# A minibinder against a lipocalin-like protein from Enterovirga

The target was a lipocalin-like protein from Enterovirga, or possibly one domain of it.

Target sequence: MANHDLADHDLTGIWQGLYSYEGIGPHVGFTATLLETGGALYGMTHEREPWAGSSDLEASLSGLRSGQAVVFTKAYSVQDEAHPPIAYDGTVSADGTEIEGTWMLSTLHRETMSGRFLMSRPERRAVERERALAERR

Starting binder: DEEELKELKDEMVDELDDAMEEVLEKVDVSHFSDDELKRPKLVFKFPFRRRVHAIVRENPEADIEEIEEMFEEAKEKFVEMFEEYLENN

Predicted starting complex, target first:
């Protein structure tokens, strides 16, 4: 069934995101392309390093959705001590346009760091209308 | 040289840590507990380490002196942000 009702909106698509380091400093922006299938979440993200205009990092997402709850791991394609895997724990809004929550990582077994994140997308009707107009051009 | 660059990256993170300690000596932080000061330093060090790795990754043809200049510029920006955080909290 392709019906996207309030409680179980399909998360597949392109999302704009922001995350912060415990509320300190500017937010880091990213884009995410998600695929949801059978309770599993997969995806890819692209982000720019904080305070750097030229850095662009890719990461994969892998996790699960249960109702409005989502948990996933973000793993950067760059593999070094500055890019450990990151645990995301979030909640999908009732209208399916936002995912909000926390992230957490452990640095080389000594320290835990965390922060908040928000992912958003336009309402599905608005996106469908824009795509229909673009196709007519 | 990968070993020389690794050592330089680690040294730069230590230099940021030292510079942040110097800021703590200048700014009135008497309203912070010692525990409250540990988290902001960690929070600034982690993205700085990422920035240091990115500088090396994005500039594979830069020599050591050029890399060091970029590191210093990044360090100065992070010190400014740390000081601003302390002044606003």
């Amino acid at each position: 069934m392709a019906n996207h009702d309030l409680a179980d909106h399909d998360l597949t698509g392109i999302w704009q995101g922001l995350y912060s380091y415990e509320g300190i400093g500017p937010h880091v922006g990213f884009t995410a392309t998600l695929l949801e299938t059978g309770g599993a979440l997969y995806g890819m993200t692209h982000e720019r390093e904080p305070w750097a205009g030229s850095s662009d990092l890719e990461a994969s997402l892998s996790g699960l959705r249960s109702g409005q709850a989502v948990v996933f791991t973000k793993a950067y394609s760059v593999q070094d001590e500055a890019h450990p895997p990151i645990a995301y724990d979030g909640t999908v809004s009732a209208d399916g346009t936002e995912i909000e929550g926390t992230w957490m990582l452990s640095t080389l077994h000594r320290e835990t760091m965390s922060g908040r994140f928000l992912m958003s997308r336009p309402e599905r009707r608005a996106v469908e209308r824009e795509r229909a107009l673009a196709e007519r051009r | 040289d990968e070993e020389e660059l690794k050592e330089l990256k680690d040294e730069m993170v230590d230099e940021l840590d030292d510079a942040m300690e110097e800021v703590l000596e200048k700014v009135d932080v008497s309203h912070f507990s010692d525990d409250e000061l540990k988290r902001p330093k960690l929070v600034f060090k982690f993205p700085f380490r990422r920035r240091v790795h990115a500088i090396v990754r994005e500039n594979p043809e830069a020599d050591i002196e050029e890399i060091e200049e970029m590191f210093e510029e990044a360090k100065e920006k992070f010190v400014e942000m740390f000081e601003e955080y302390l002044e606003n909290n």

All structures and binding outcomes here are computed predictions, unsupported by any affinity measurement.

## Helix 2 beside target Trp51 and Glu81

The first mutant of the binder combined p.Pro47Phe and p.His53Tyr in helix 2. It was predicted to be beneficial and became the best design so far. Phe47 kept proline's contacts with target Tyr21 and Trp51 and also reached target Pro26 and Pro50, while Tyr53 hydrogen-bonded to target Glu81, which histidine had only rested against. Other contacts shifted, with binder Arg50 losing hydrogen bonds to target Tyr19 and Tyr76. Broader nonpolar packing may have outweighed that loss, but neither substitution was tested alone.

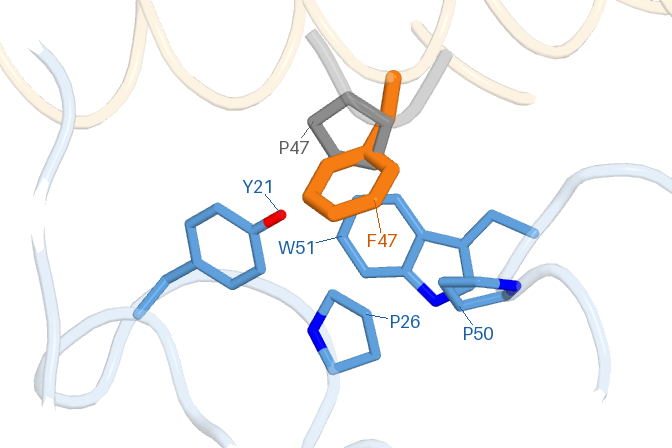
The p.Pro47Phe substitution, with the old side chain gray, the new one orange, and target Tyr21, Pro26, Pro50 and Trp51 blue. Each close-up shows one of several predicted models, with close polar atoms joined by dashes; the text counts only contacts that most of the models share.

Together, p.Phe47Ile, p.Arg49Lys and p.Glu58Trp were expected to hurt, and were dropped. The smaller Ile47 reached only target Tyr21, and Trp58 lay against target Ser55 without glutamate's hydrogen bonds. Lys49 exchanged packing against target Ala82 and Leu108 for a salt bridge to target Glu81, apparently too little compensation.

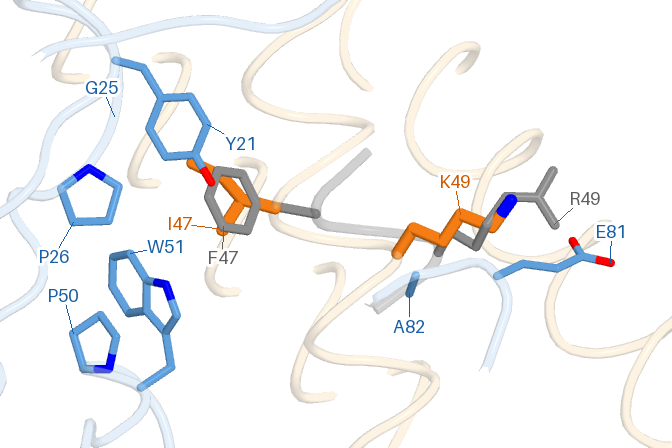
The p.Phe47Ile and p.Arg49Lys substitutions near target Tyr21, Trp51, Glu81 and Ala82.

The mutant carrying p.Arg49Tyr and p.Lys77Glu was superior by the score, and both substitutions were carried forward. Tyr49 preserved arginine's contacts with target Ala82 and Leu108 and added target Glu81, suggesting that an uncharged ring suited this surface. Glu77, in helix 3, had no lasting target partner. Binder Arg39 and Arg51 gained hydrogen bonds to the target backbone, while target Glu81 lost both its salt bridge with binder Lys6 and its like-charge neighbor, binder Asp10.

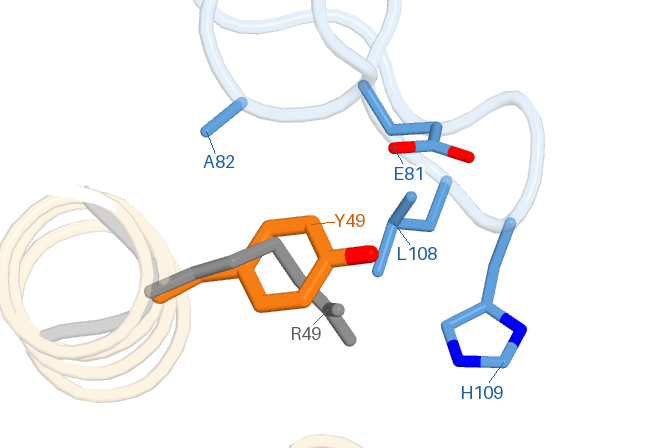
The p.Arg49Tyr substitution beside target Glu81, Ala82, Leu108 and His109.

## Along helix 2, from target Ser55 to Ile24

Combining p.Arg50Ile with p.Glu58Phe was predicted to be severely deleterious, and the pair was discarded. Binder Arg50 had hydrogen-bonded to the backbone of target Ala82, and binder Glu58 to target Ser54 and Ser55. Hydrocarbon side chains cannot make such bonds, a plausible cause, although the mutant could not be placed reliably on the target.

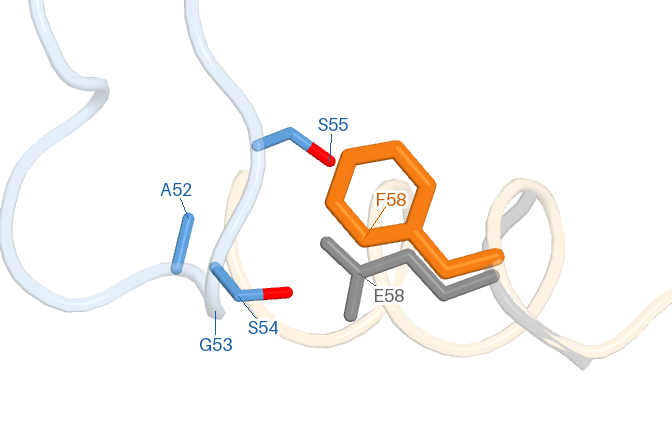
The p.Glu58Phe substitution, overlaid on the earlier design's pose, near target Ala52, Gly53, Ser54 and Ser55.

With p.Leu42Phe, p.Arg50Leu and p.Arg51Lys, the design was expected to be a much weaker binder and was set aside. Its position on the target was uncertain. Previously, Leu42 had nestled against target Glu111 and Met113, and both arginines had hydrogen-bonded to the target backbone. Removal of Arg50 was shared with the preceding mutant, making it a suspect without proving it responsible.

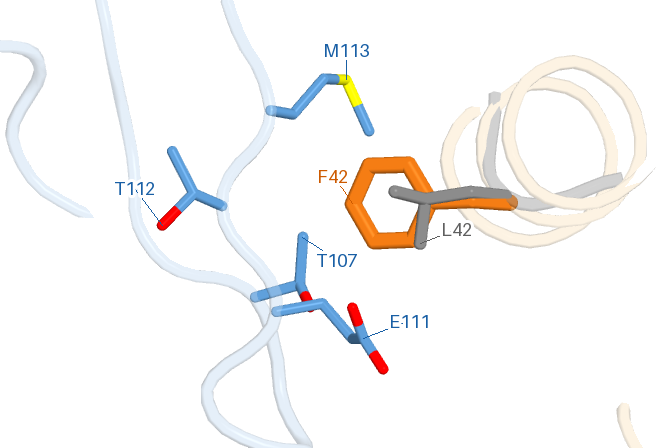
The p.Leu42Phe substitution near target Thr107, Glu111, Thr112 and Met113.

The combination of p.Pro40Ala, p.Phe44Tyr and p.Phe78Leu was predicted to be neutral and was not kept. Ala40 only grazed target Ile24, where proline had sat snugly, but the ring at binder position 44 moved from target Trp51 onto that isoleucine. In helix 3, Leu78 lost phenylalanine's contact with target Trp51. Gains and losses may have roughly balanced.

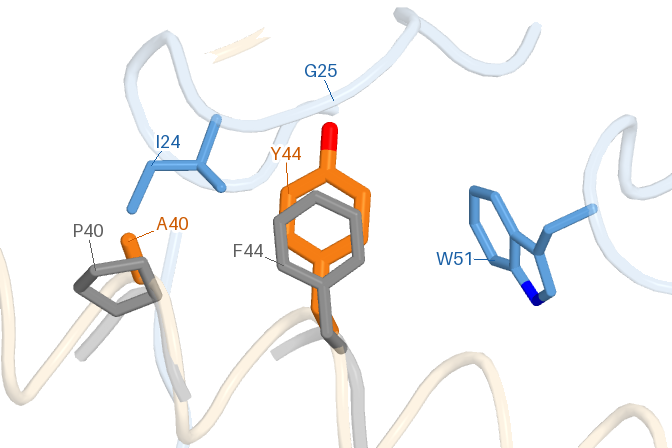
The p.Phe44Tyr and p.Pro40Ala substitutions with target Ile24, Gly25 and Trp51.

A mutant bearing p.Pro40Tyr and p.Arg57Tyr was far inferior by the score and went no further. No dependable bound arrangement emerged. Tyrosine could not reproduce the salt bridges from binder Arg57 to target Glu49 and Asp80, and a large ring at binder position 40 may have crowded target Ile24.

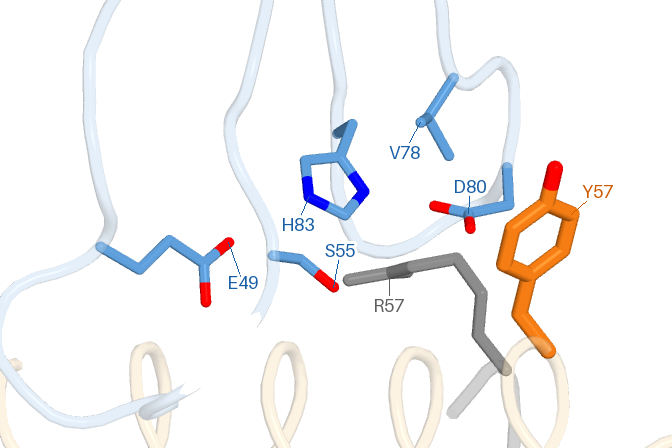
The p.Arg57Tyr substitution near target Glu49, Val78, Asp80 and His83.

When p.Pro40Ala and p.Phe44Tyr returned alongside p.Ile55Met, the set was predicted to be helpful and gave the new best design so far. Tyr44 again settled against target Ile24 as Ala40 drew away. Binder Arg50 gained contact with target Glu49, which lost its salt bridge to binder Arg57, and binder Phe47 left target Pro26 and Pro50. Met55 did not steadily engage the target. The advantage over the earlier Ala40 and Tyr44 mutant could have come from adding Met55, retaining Phe78, or both.

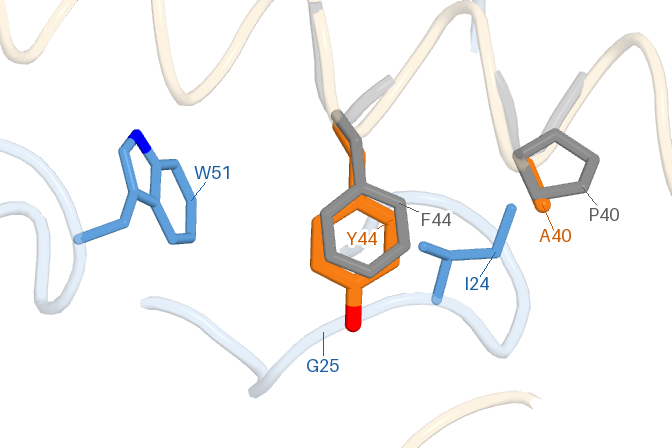
The p.Phe44Tyr and p.Pro40Ala substitutions beside target Ile24, Gly25 and Trp51.

## The binder's periphery and the patch around target Met113

Introducing p.Asp17Thr and p.Lys38Glu was predicted to be harmless but offered no clear gain, so neither stayed. Both positions lacked persistent target contacts before and after. A salt bridge appeared between binder Lys45 and target Glu111, without evident benefit.

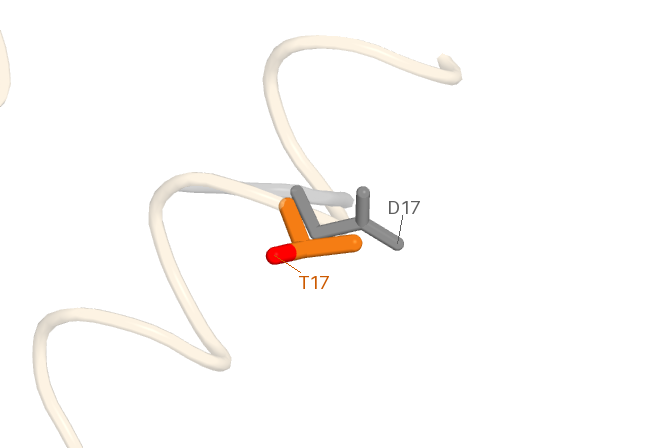
The p.Asp17Thr substitution, with no target residue close enough to draw.

The pair p.Leu5Ile and p.Phe46His was expected neither to help nor to hurt, and was not adopted. Binder position 5 stayed off the interface. Phe46 had lain against target Tyr21, Leu105, Thr107 and Met113, whereas His46 kept only the tyrosine and methionine. Its new hydrogen bond to target Tyr21 perhaps made up for the reduced packing.

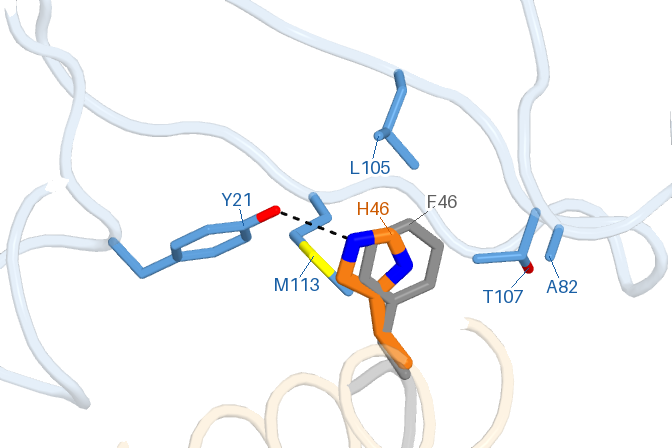
The p.Phe46His substitution among target Tyr21, Leu105, Thr107 and Met113.

Another mutant joined p.Phe46His to p.Lys6Glu and p.Asp18Ala, and was about level by the score, leaving the best design so far unchanged. His46 behaved as before, and Ala18 found no target partner. Binder Lys6 had by now regained its salt bridge to target Glu81, so Glu6 turned attraction into a meeting of like charges. That this was tolerated suggested the bridge mattered little.

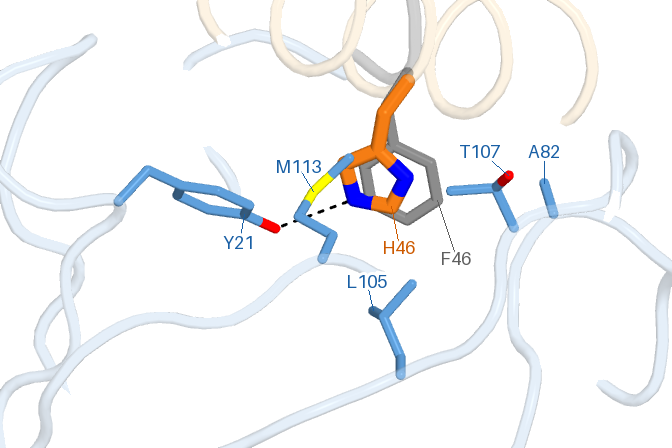
The p.Phe46His substitution with target Tyr21, Ala82, Leu105, Thr107 and Met113.

## The target's loops and the binder's flanking helices

The substitutions p.Arg50His and p.Glu58Asp were predicted to be harmful and were dropped. His50 preserved the hydrogen bond to the backbone of target Ala82 and reached target Trp51, but offered target Glu49 a hydrogen bond in place of a salt bridge. Asp58 still bonded to target Ser55, yet lost the backbone bonds to target Ser54 and Ser55. Lost charge at one site or shorter reach at the other could explain the decline.

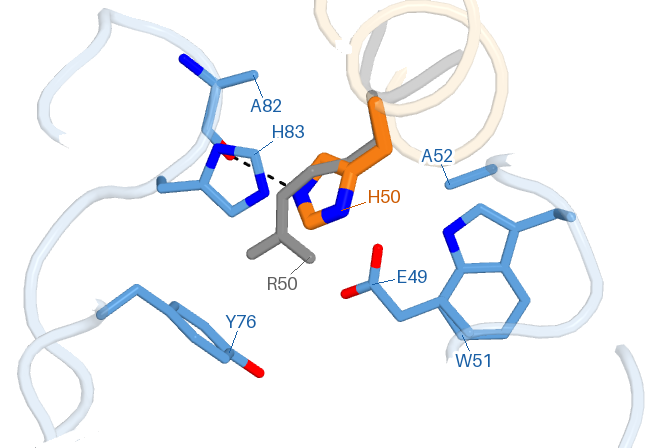
The p.Arg50His substitution near target Glu49, Trp51, Ala82 and His83.

For p.Glu11Lys with p.Val79Thr, the predicted effect was neutral, and neither was retained. These sites, in binder helices 1 and 3, made no sustained contact with the target in either form.

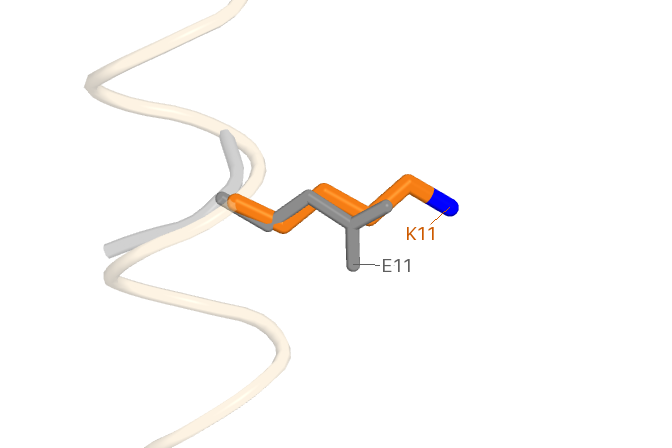
The p.Glu11Lys substitution, with no target residue within drawing range.

The mutant with p.Ala40Phe and p.Tyr44Trp was expected to be a far weaker binder and was rejected. Phe40 pressed against target Gly23 and Ile24, Trp44 kept tyrosine's contact with target Ile24, and binder Tyr85 gained a hydrogen bond to the backbone of target Gly23. These contacts did not explain the result, although two enlarged side chains might have strained the fit against one loop.

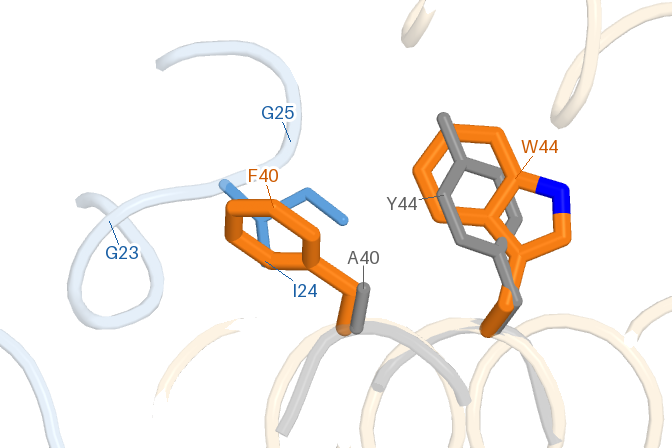
The p.Tyr44Trp and p.Ala40Phe substitutions beside target Gly23, Ile24 and Gly25.

Pairing p.Phe47Arg with p.Arg57Leu was predicted to be very harmful, and the mutant, which had no trustworthy modelled complex, was abandoned. Arg47 introduced charge where phenylalanine had fitted against target Tyr21, Gly25 and Trp51. Leu57 removed the charge that had paired with target Asp80. Either mismatch might have disrupted recognition.

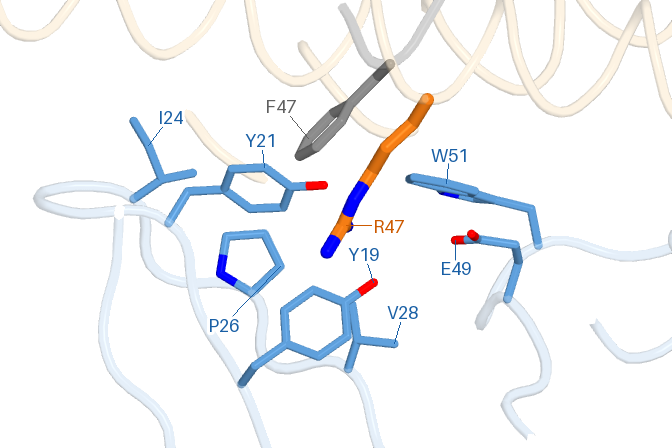
The p.Phe47Arg substitution near target Tyr21, Ile24, Pro26 and Trp51.

Little change in binding was expected from p.Asp10Gln and p.Phe71Met, which were not carried forward. Gln10 merely brushed target His109, while the original aspartate and both residues at binder position 71 lacked stable target contacts.

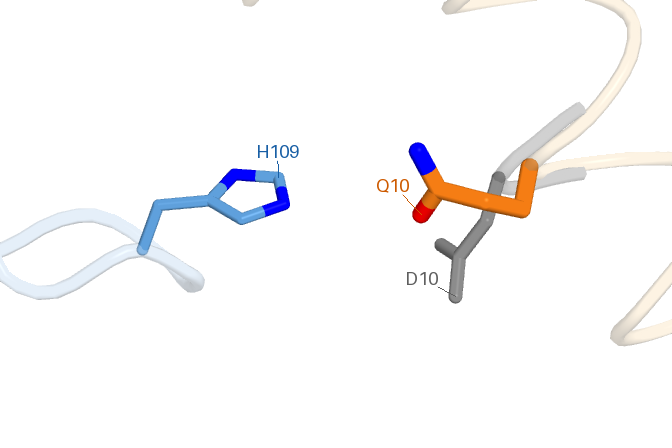
The p.Asp10Gln substitution near target His109.

A mutant combining p.Lys6Arg, p.Phe46Arg and p.Phe78Thr was markedly inferior by the score and was discarded, with its binding geometry unresolved. Arg6 conserved the charge facing target Glu81. The likelier causes were a new charge at the largely nonpolar patch around target Leu105 and Met113, and removal of the ring that had met target Trp51. Since His46 and Leu78 had been tolerated in other mutants, neither phenylalanine seemed indispensable in itself.

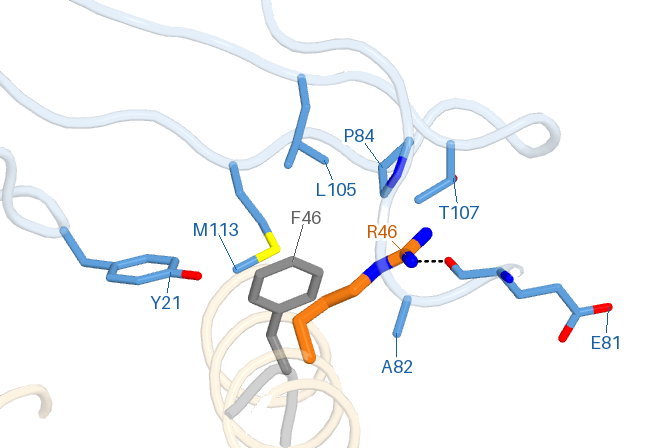
The p.Phe46Arg substitution among target Tyr21, Leu105, Thr107 and Met113.

With p.Glu2Arg and p.Val79Thr, the design was essentially tied by the score, and the best design so far stood. Neither binder position held a regular target contact before or after, consistent with that indifference.

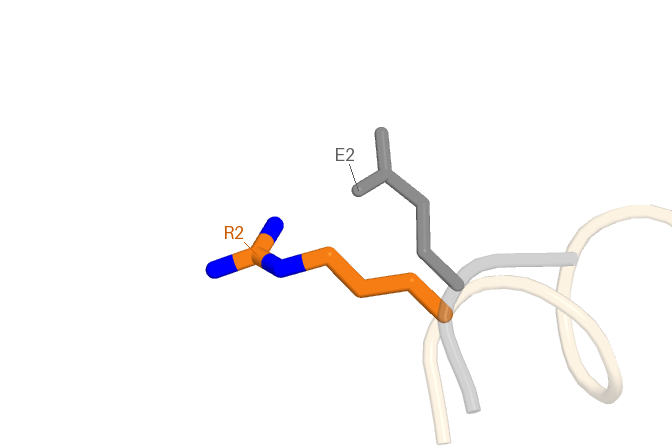
The p.Glu2Arg substitution, with no target residue near enough to show.

## The interface as a whole

The overall best design carried p.Pro40Ala, p.Phe44Tyr, p.Pro47Phe, p.Arg49Tyr, p.His53Tyr, p.Ile55Met and p.Lys77Glu. It was expected to be a much stronger binder than the starting design, and its interface was modelled with confidence.

Final binder: DEEELKELKDEMVDELDDAMEEVLEKVDVSHFSDDELKRAKLVYKFFFYRRVYAMVRENPEADIEEIEEMFEEAKEEFVEMFEEYLENN

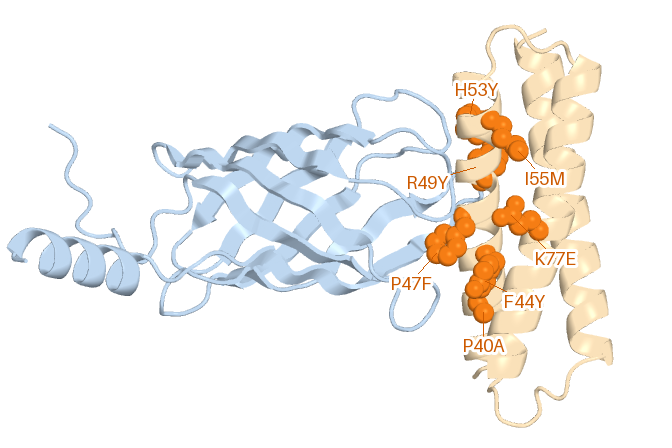
The final complex, with the target pale blue, the binder pale orange and side chains that differ from the start as orange spheres.

The predictions favored an interface carried by binder helix 2. Its nonpolar stretch placed Leu42, Val43, Phe46 and Phe47 against a target surface including Tyr21, Trp51 and Met113, with histidine acceptable at position 46. Binder Tyr44 and Tyr85 covered target Ile24, binder Phe78 met target Trp51, and binder Tyr49 and Tyr53 lay along the loop around target Ala82.

They also favored long, charged binder side chains: Arg50 for target Glu49 and the Ala82 backbone, Arg57 for target Asp80, and Glu58 for target Ser54 and Ser55. They argued against replacing these residues, putting arginine at binder position 46 or 47, or placing a bulky aromatic at position 40, whereas peripheral charge changes generally mattered little. Because substitutions always came in groups, each of these preferences remained an inference.